# Designing a minibinder against an Actinomycetes immunity 53 family protein

The target is an immunity 53 family protein from Actinomycetes, possibly a single domain of it.

Target sequence: MTMTDPSFAFLQDWFAQHCDGDWEHDLGVSIATLDNPGWLLRVRIEDTELEGIEAPWTSSEESEHEWLTWRSTGLAFEAYGGSRDLLRLVAAFQAFATQHGQAVDEGG

Starting binder sequence: NSEADVKSVSEEQLEEIREIGREFLAKHIDEITSEGARNMVKIIIDEALPNEVGNMMMALRKILSKYVSSENVEGLMRRMLRVANR

Structure prediction before any mutation:
């Protein structure tokens, strides 16, 4: 049984697929802490199959300390959440990327 | 006029809209009993871009309507729309 979280494995694989010597140096992925407290996941989607895909703010609240809000600007996917939500931010990216980035491959 | 119809605003309009949102959050903070809801509202206000104001307003309405009276939420929307449509 692997101990790797499936959504985090997705992020790692997605990142690796997009490394071409330029994208990861100029754009890439960042994870940071917030003052709230909480986490930010930012995935630059310029020069990827997700470029230009906008999504309005999607928000959910599981409890007082577990909250998540995210959107895509078409240049970046940005997800914000509480101190216990890091994996849920990554899962939100997986859902976004899967919904918008794989339609051609699944049809093909 | 509705939030669904808002297009891009200027940077000056956006900052005014943010200030309206921050004032509303501060005024109603005790009604918004969820820390998560307060955090999401703050993030959305602070991080929205000029071309996202309509989407920002719709997200704020959805969250705030769980905690704040419809009269006060509609008042917030009217104030933000007045700036956006200027």
């Amino acid at each position: 049984m692997t101990m790797t979280d499936p959504s985090f494995a997705f992020l790692q694989d997605w990142f690796a697929q997009h490394c071409d010597g330029d994208w990861e140096h100029d754009l890439g992925v960042s994870i940071a802490t917030l003052d709230n407290p909480g986490w930010l996941l930012r995935v630059r989607i310029e020069d990827t199959e997700l470029e230009g895909i906008e999504a309005p703010w999607t928000s959910s609240e599981e409890s007082e300390h577990e909250w998540l809000t995210w959107r895509s600007t078409g240049l970046a996917f940005e997800a914000y959440g509480g101190s216990r939500d890091l994996l849920r931010l990554v899962a939100a990216f997986q859902a976004f990327a899967t919904q918008h980035g794989q339609a051609v491959d699944e049809g093909g | 006029n509705s939030e669904a119809d808002v297009k891009s605003v200027s940077e000056e309009q956006l900052e005014e809209i943010r200030e309206i949102g921050r004032e509303f959050l501060a005024k109603h903070i005790d009604e918004i009993t969820s820390e998560g809801a307060r955090n999401m509202v703050k993030i959305i206000i602070d991080e929205a871009l000029p071309n996202e104001v309509g989407n920002m307003m719709m997200a704020l309405r959805k969250i705030l309507s769980k905690y704040v009276s419809s009269e006060n939420v509609e008042g917030l929307m009217r104030r933000m729309l007045r700036v956006a449509n200027r």

All structures and outcomes here come from computer prediction, and none has been measured in the laboratory.

## The second helix and its neighbors

The first variant makes the mutation M40F in the binder's second helix, where the methionine lies across target strand residues S59, S60, E61, W67 and T69. The change is computed to be unfavorable, and the starting design remains the template. The phenylalanine keeps those partners and adds target L68, but binder G36 and Y67 lose their hydrogen bonds to target E64 and E61, and binder I63 leaves target S59. A rigid ring probably fits here only by displacing its neighbors.

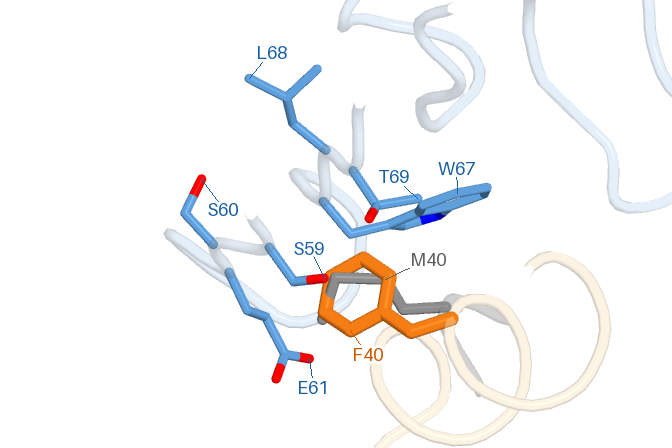
M40F beside target S59, S60, E61, W67, L68 and T69, with the old side chain in gray, the new one in orange and target residues in blue. Each close-up shows one of several predicted models, with close polar atoms joined by dashes; the description keeps to bonds found in a majority of the models.

G36H+E47Q alters both ends of the same helix. Binder G36 makes a backbone-to-backbone hydrogen bond with target E64, while binder E47 rests on target W57 and Y80 and hydrogen-bonds to R71 through backbone. This variant falls far behind in the prediction. The histidine lies against target E61, E64 and W67 and bonds to the E64 backbone. The glutamine retains R71 and Y80 but loses W57, and binder N39 stops packing against target N36. Crowding at position 36 or the loss of charge at 47 could be responsible.

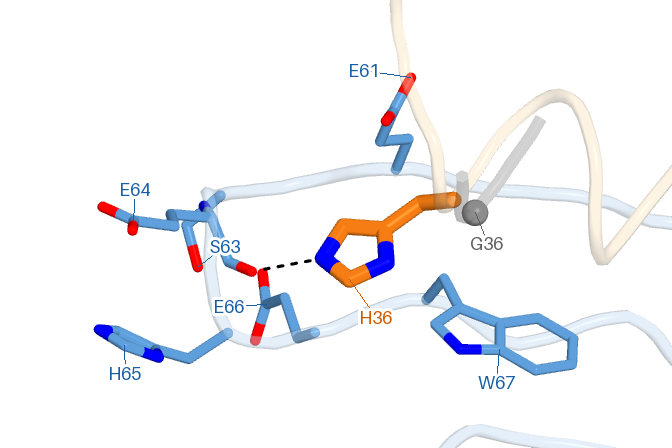
G36H with target E61, S63, E64, H65, E66 and W67.

In the third helix, M56W replaces a methionine that only grazes target W57. The mutation is predicted to be neutral and is not kept. The tryptophan makes no more than glancing contact either, so its extra surface apparently goes unused.

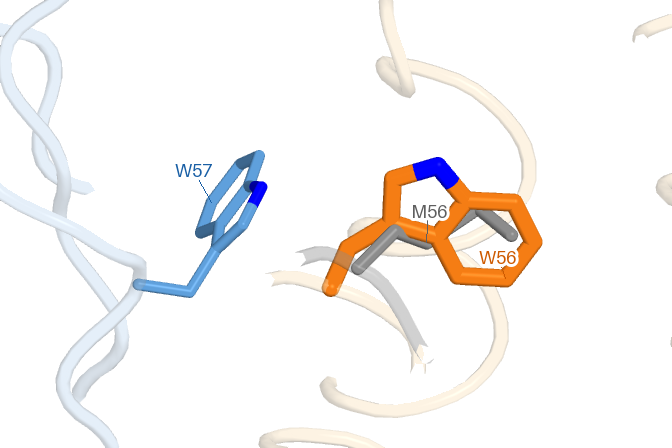
M56W near target W57.

M40I returns to the methionine that spans target S59, S60, E61, W67 and T69. The variant comes out about level with the template, which stays unchanged. Isoleucine holds S59, W67 and T69 but gives up S60 and E61, and binder I63 loses target S59. A compact hydrophobic side chain seems sufficient here, even with fewer partners.

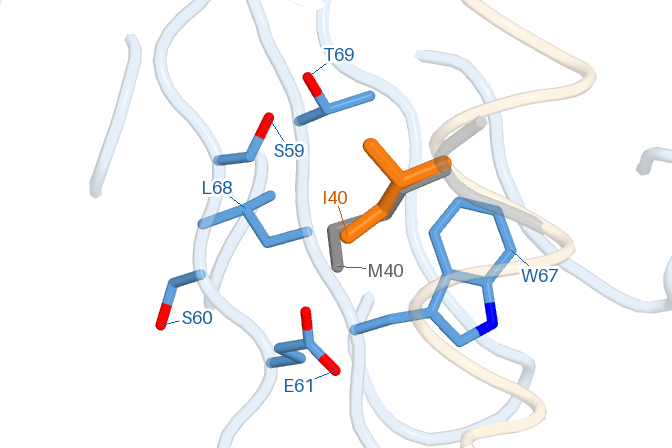
M40I among target S59, S60, E61, W67, L68 and T69.

One helical turn along, I43R replaces an isoleucine that nestles against the aromatic rings of target W57, W67 and Y80. This is expected to be a much weaker binder. The prediction cannot place it reliably on the target, so its contacts are unknown. The likely difficulty is that a long, charged side chain must give up water to occupy a site suited to a compact nonpolar one.

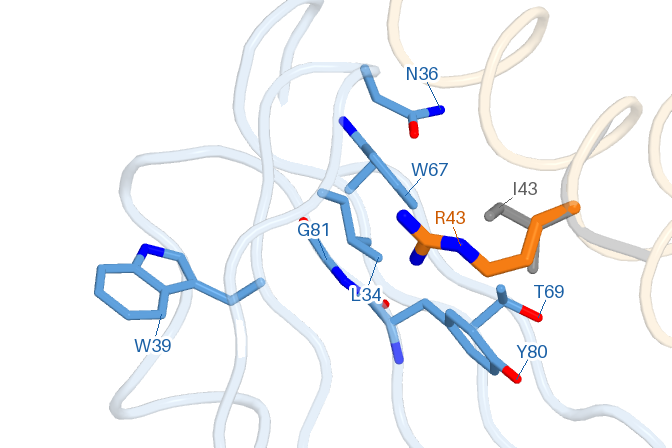
I43R laid onto the template's pose, with target L34, N36, W39, W67, T69, Y80 and G81.

## Around the edge of the aromatic patch

E47D+I63L makes two conservative changes. Binder E47 touches target W57, R71 and Y80, and binder I63, in the third helix, leans on target S59. The pair is predicted to be neutral and is set aside. The shorter aspartate loses W57, but keeps its other contacts and adds a hydrogen bond to Y80, while leucine still reaches S59. The loss and the gain may roughly cancel.

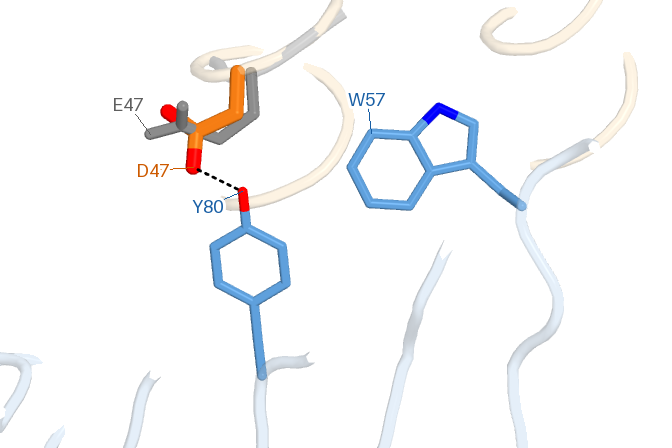
E47D with target W57 and Y80.

H28Y lies in the binder's first helix, where the histidine has no lasting contact with the target. The prediction is essentially unchanged, and so is the template. Tyrosine finds no steady partner either, as might be expected away from the interface.

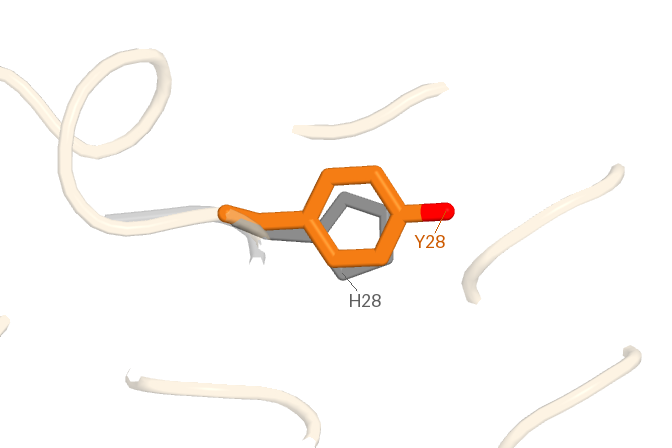
H28Y, with no target residue close enough to be drawn.

E52R+I63E changes the charge at two binder positions. E52, in the loop after the second helix, forms a salt bridge with target R71, and I63 contacts target S59. The combination is computed to be strongly unfavorable, and no dependable complex emerges. Arginine at 52 would set one positive charge against another, while glutamate at 63 would bring a charge to a site held by a nonpolar side chain. Either could explain the result.

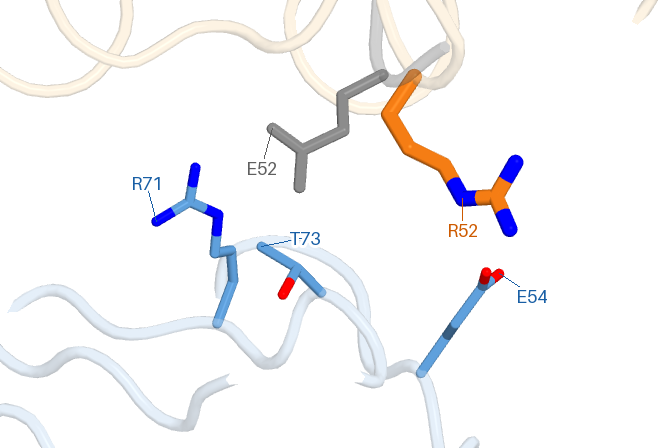
E52R laid onto the template's pose, near target E54, R71 and T73.

The variant E52P+N55Y replaces the same glutamate, the partner of target R71, together with a third-helix asparagine that rests on target P56. It is predicted to be highly deleterious, and its position on the target is uncertain. Proline cannot form the salt bridge and restricts the loop backbone, and tyrosine may be too bulky beside P56. Losing E52 is common to this variant and the previous one, which suggests that the bridge matters but does not prove it.

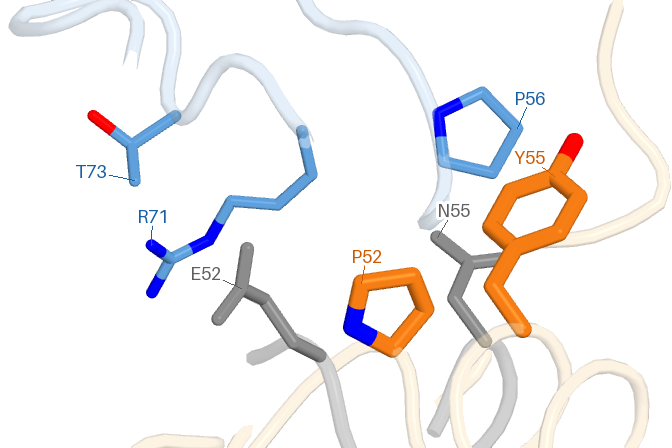
N55Y and E52P laid onto the template's pose, with target P56, R71 and T73.

## Helices facing the target strands

M40I+K62S pairs the earlier mutation of the methionine over target S59, S60, E61, W67 and T69 with a change to a third-helix lysine that has no steady target partner. The variant comes out ahead in the prediction and becomes the template, carrying both mutations forward. I40 now touches target S59, E61, W67, L68 and T69, and binder K66 gains a salt bridge with target E61. Meanwhile binder G36, E47 and N55 lose their contacts with target E64, W57 and P56, respectively.

Since M40I alone is computed to be neutral, the gain seems to need K62S, either by itself or in combination. S62 has no steady target contact, so any effect is probably indirect, and the contacts do not fully explain it.

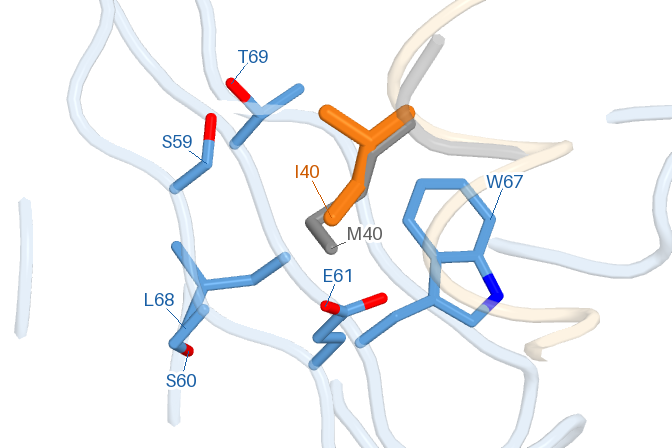
M40I, as it appears in the double mutant, with target S59, S60, E61, W67, L68 and T69.

In the new template, binder I63 only brushes target S59. I63T is predicted to be neutral and is not adopted. Threonine is just as marginal a contact, while binder E47 regains target W57 and binder I40 loses target L68. This peripheral site appears to accept a small polar side chain as readily as isoleucine or leucine.

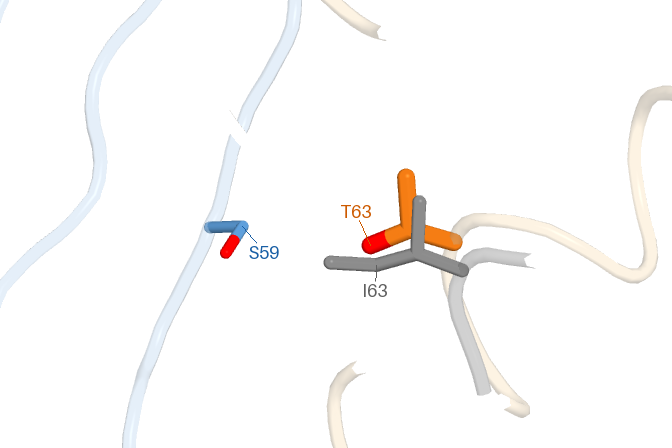
I63T beside target S59.

E35M+M56E swaps a charge for a methionine at one site and does the reverse at another. Binder E35, early in the second helix, lies against target E64, and binder M56 skims target W57. The prediction puts this variant far behind, with no trustworthy binding arrangement. Removing one of two neighboring negative charges might seem helpful, but glutamate at 56 could disturb a nonpolar environment that accepts both methionine and tryptophan. The two effects cannot be separated.

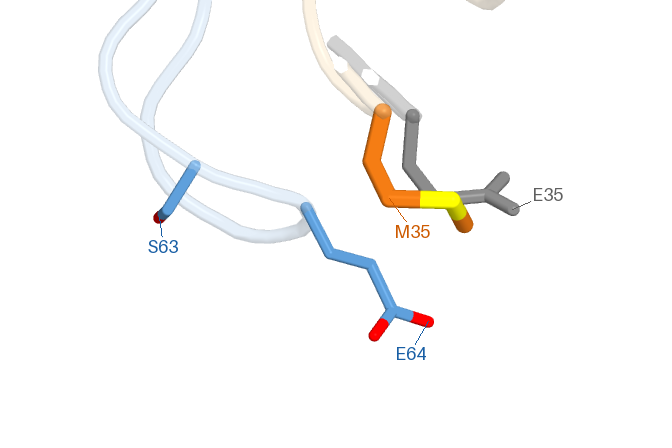
E35M laid onto the template's pose, near target S63 and E64.

I40Q+N85S changes the isoleucine that covers target S59, E61, W67, L68 and T69, along with a fourth-helix asparagine that has no regular target contact. The result is expected to be a weaker binder. Glutamine packs against only S59 and W67, although it hydrogen-bonds to the backbone of target S60 and L68, and S85 remains without a partner. Binder E47, N55 and I63 recover contacts, but binder E35 leaves target E64 and the bridge from binder K66 to target E61 disappears. The new hydrogen bonds may not repay the lost hydrophobic packing, though a contribution from N85S cannot be excluded.

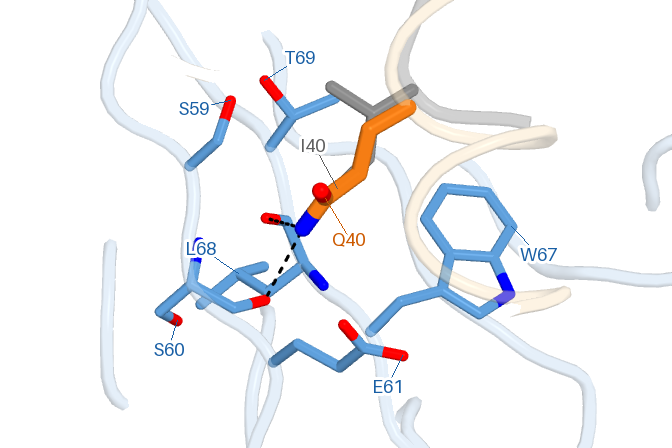
I40Q with target S59, S60, E61, W67, L68 and T69.

I40L+A59F replaces that same isoleucine on the target strands and enlarges a third-helix alanine that sits against target W57. Together the mutations are computed to be very unfavorable. Leucine retains only target S59, W67 and T69, while phenylalanine touches target W57 and S59. Binder G36 recovers its hydrogen bond to target E64, but binder I43 loses target T69. The ring may wedge the surfaces apart where alanine allows a close approach, or leucine may have the wrong shape.

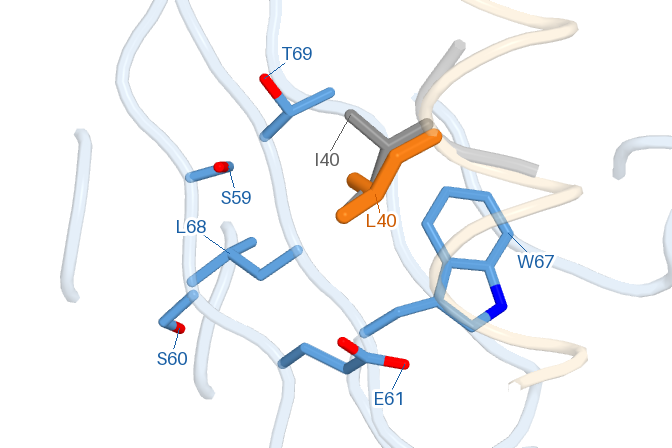
I40L with target S59, S60, E61, W67, L68 and T69.

## The surface around target W57

Binder I44, in the second helix, packs against target W57. The mutation I44T is predicted to be deleterious. Threonine still touches the ring, and other contacts appear, from binder E35 to target H65, binder G36 to target E64 and binder E47 to target W57, while binder I40 loses target L68. Threonine is branched like isoleucine but smaller and more polar, so it probably covers the tryptophan less well. Added contacts elsewhere need not make up for that.

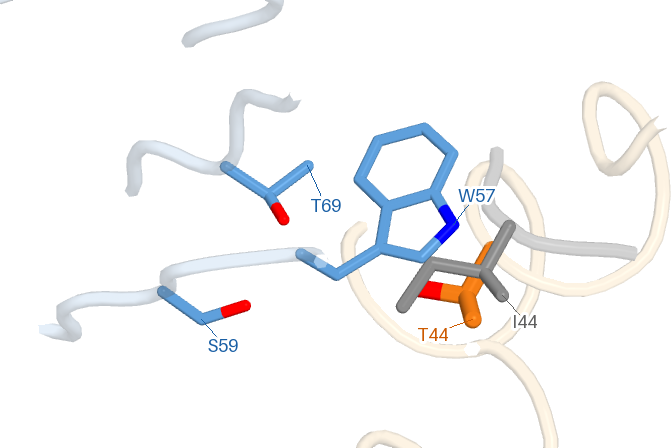
I44T with target W57, S59 and T69.

A48S lies in the loop just beyond the second helix, where the alanine makes only slight contact with target W57 and R71. This mutation is predicted to be beneficial and joins the template. The serine hydrogen-bonds to W57, and binder E47 again packs against that tryptophan. A hydroxyl adds little bulk, so it likely supplies a polar contact without disturbing the packing nearby.

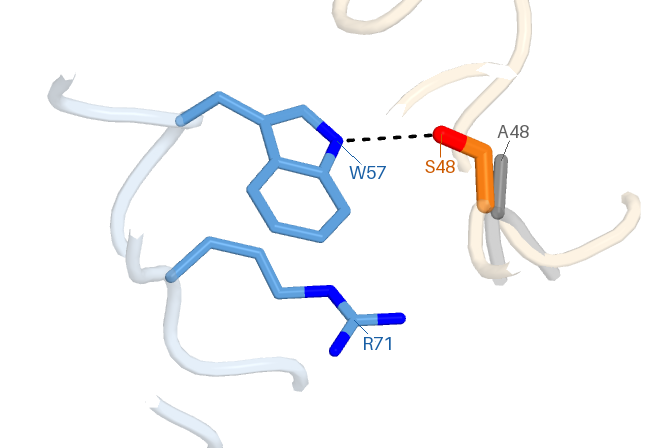
A48S beside target W57 and R71.

## The resulting interface

The best design overall carries M40I+A48S+K62S. It comes out far ahead of the starting design in the prediction, and its interface is modelled with confidence.

Final binder sequence: NSEADVKSVSEEQLEEIREIGREFLAKHIDEITSEGARNIVKIIIDESLPNEVGNMMMALRSILSKYVSSENVEGLMRRMLRVANR

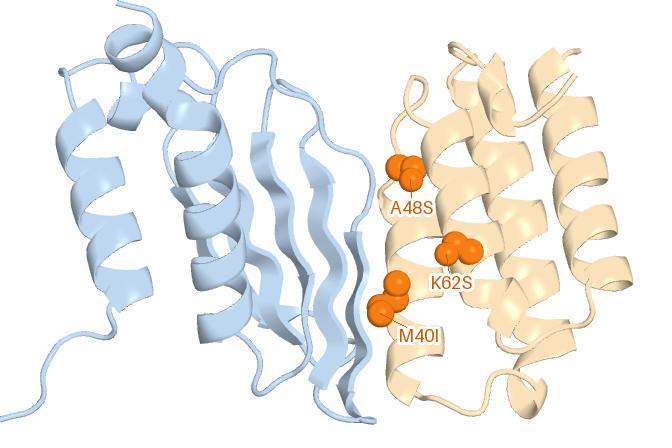
The whole final complex, with the target in pale blue, the binder in pale orange and the side chains that differ from the start as orange spheres.

## What the target asks of a binder

The predictions favor a hydrophobic helical face laid across target W57, W67, T69 and Y80. Binder positions 40, 43 and 44 carry it, and isoleucine suits all three. Methionine also serves at 40, but phenylalanine there, arginine at 43 and threonine at 44 are each computed to be unfavorable. Glutamine and leucine at 40 appear only in double mutants that fall behind.

Around this core, the predictions favor serine at binder 48 to hydrogen-bond with target W57, and accept an acidic residue at 47 beside target Y80. The best design also keeps binder E52 paired with target R71, binder N39 bonded to target N36, and binder S34, A37 and Y67 bonded to target E61. Serine at 62 is favored alongside I40, apparently indirectly.

Binder positions 28, 56 and 63 tolerate the uncharged replacements tried, with no predicted gain. Evidence from paired mutations argues, less firmly, against losing E52, placing glutamate at 56 or 63, and adding bulky rings at 36, 55 or 59. Overall, the predictions favor close nonpolar packing at the center and well-placed polar partners at the rim.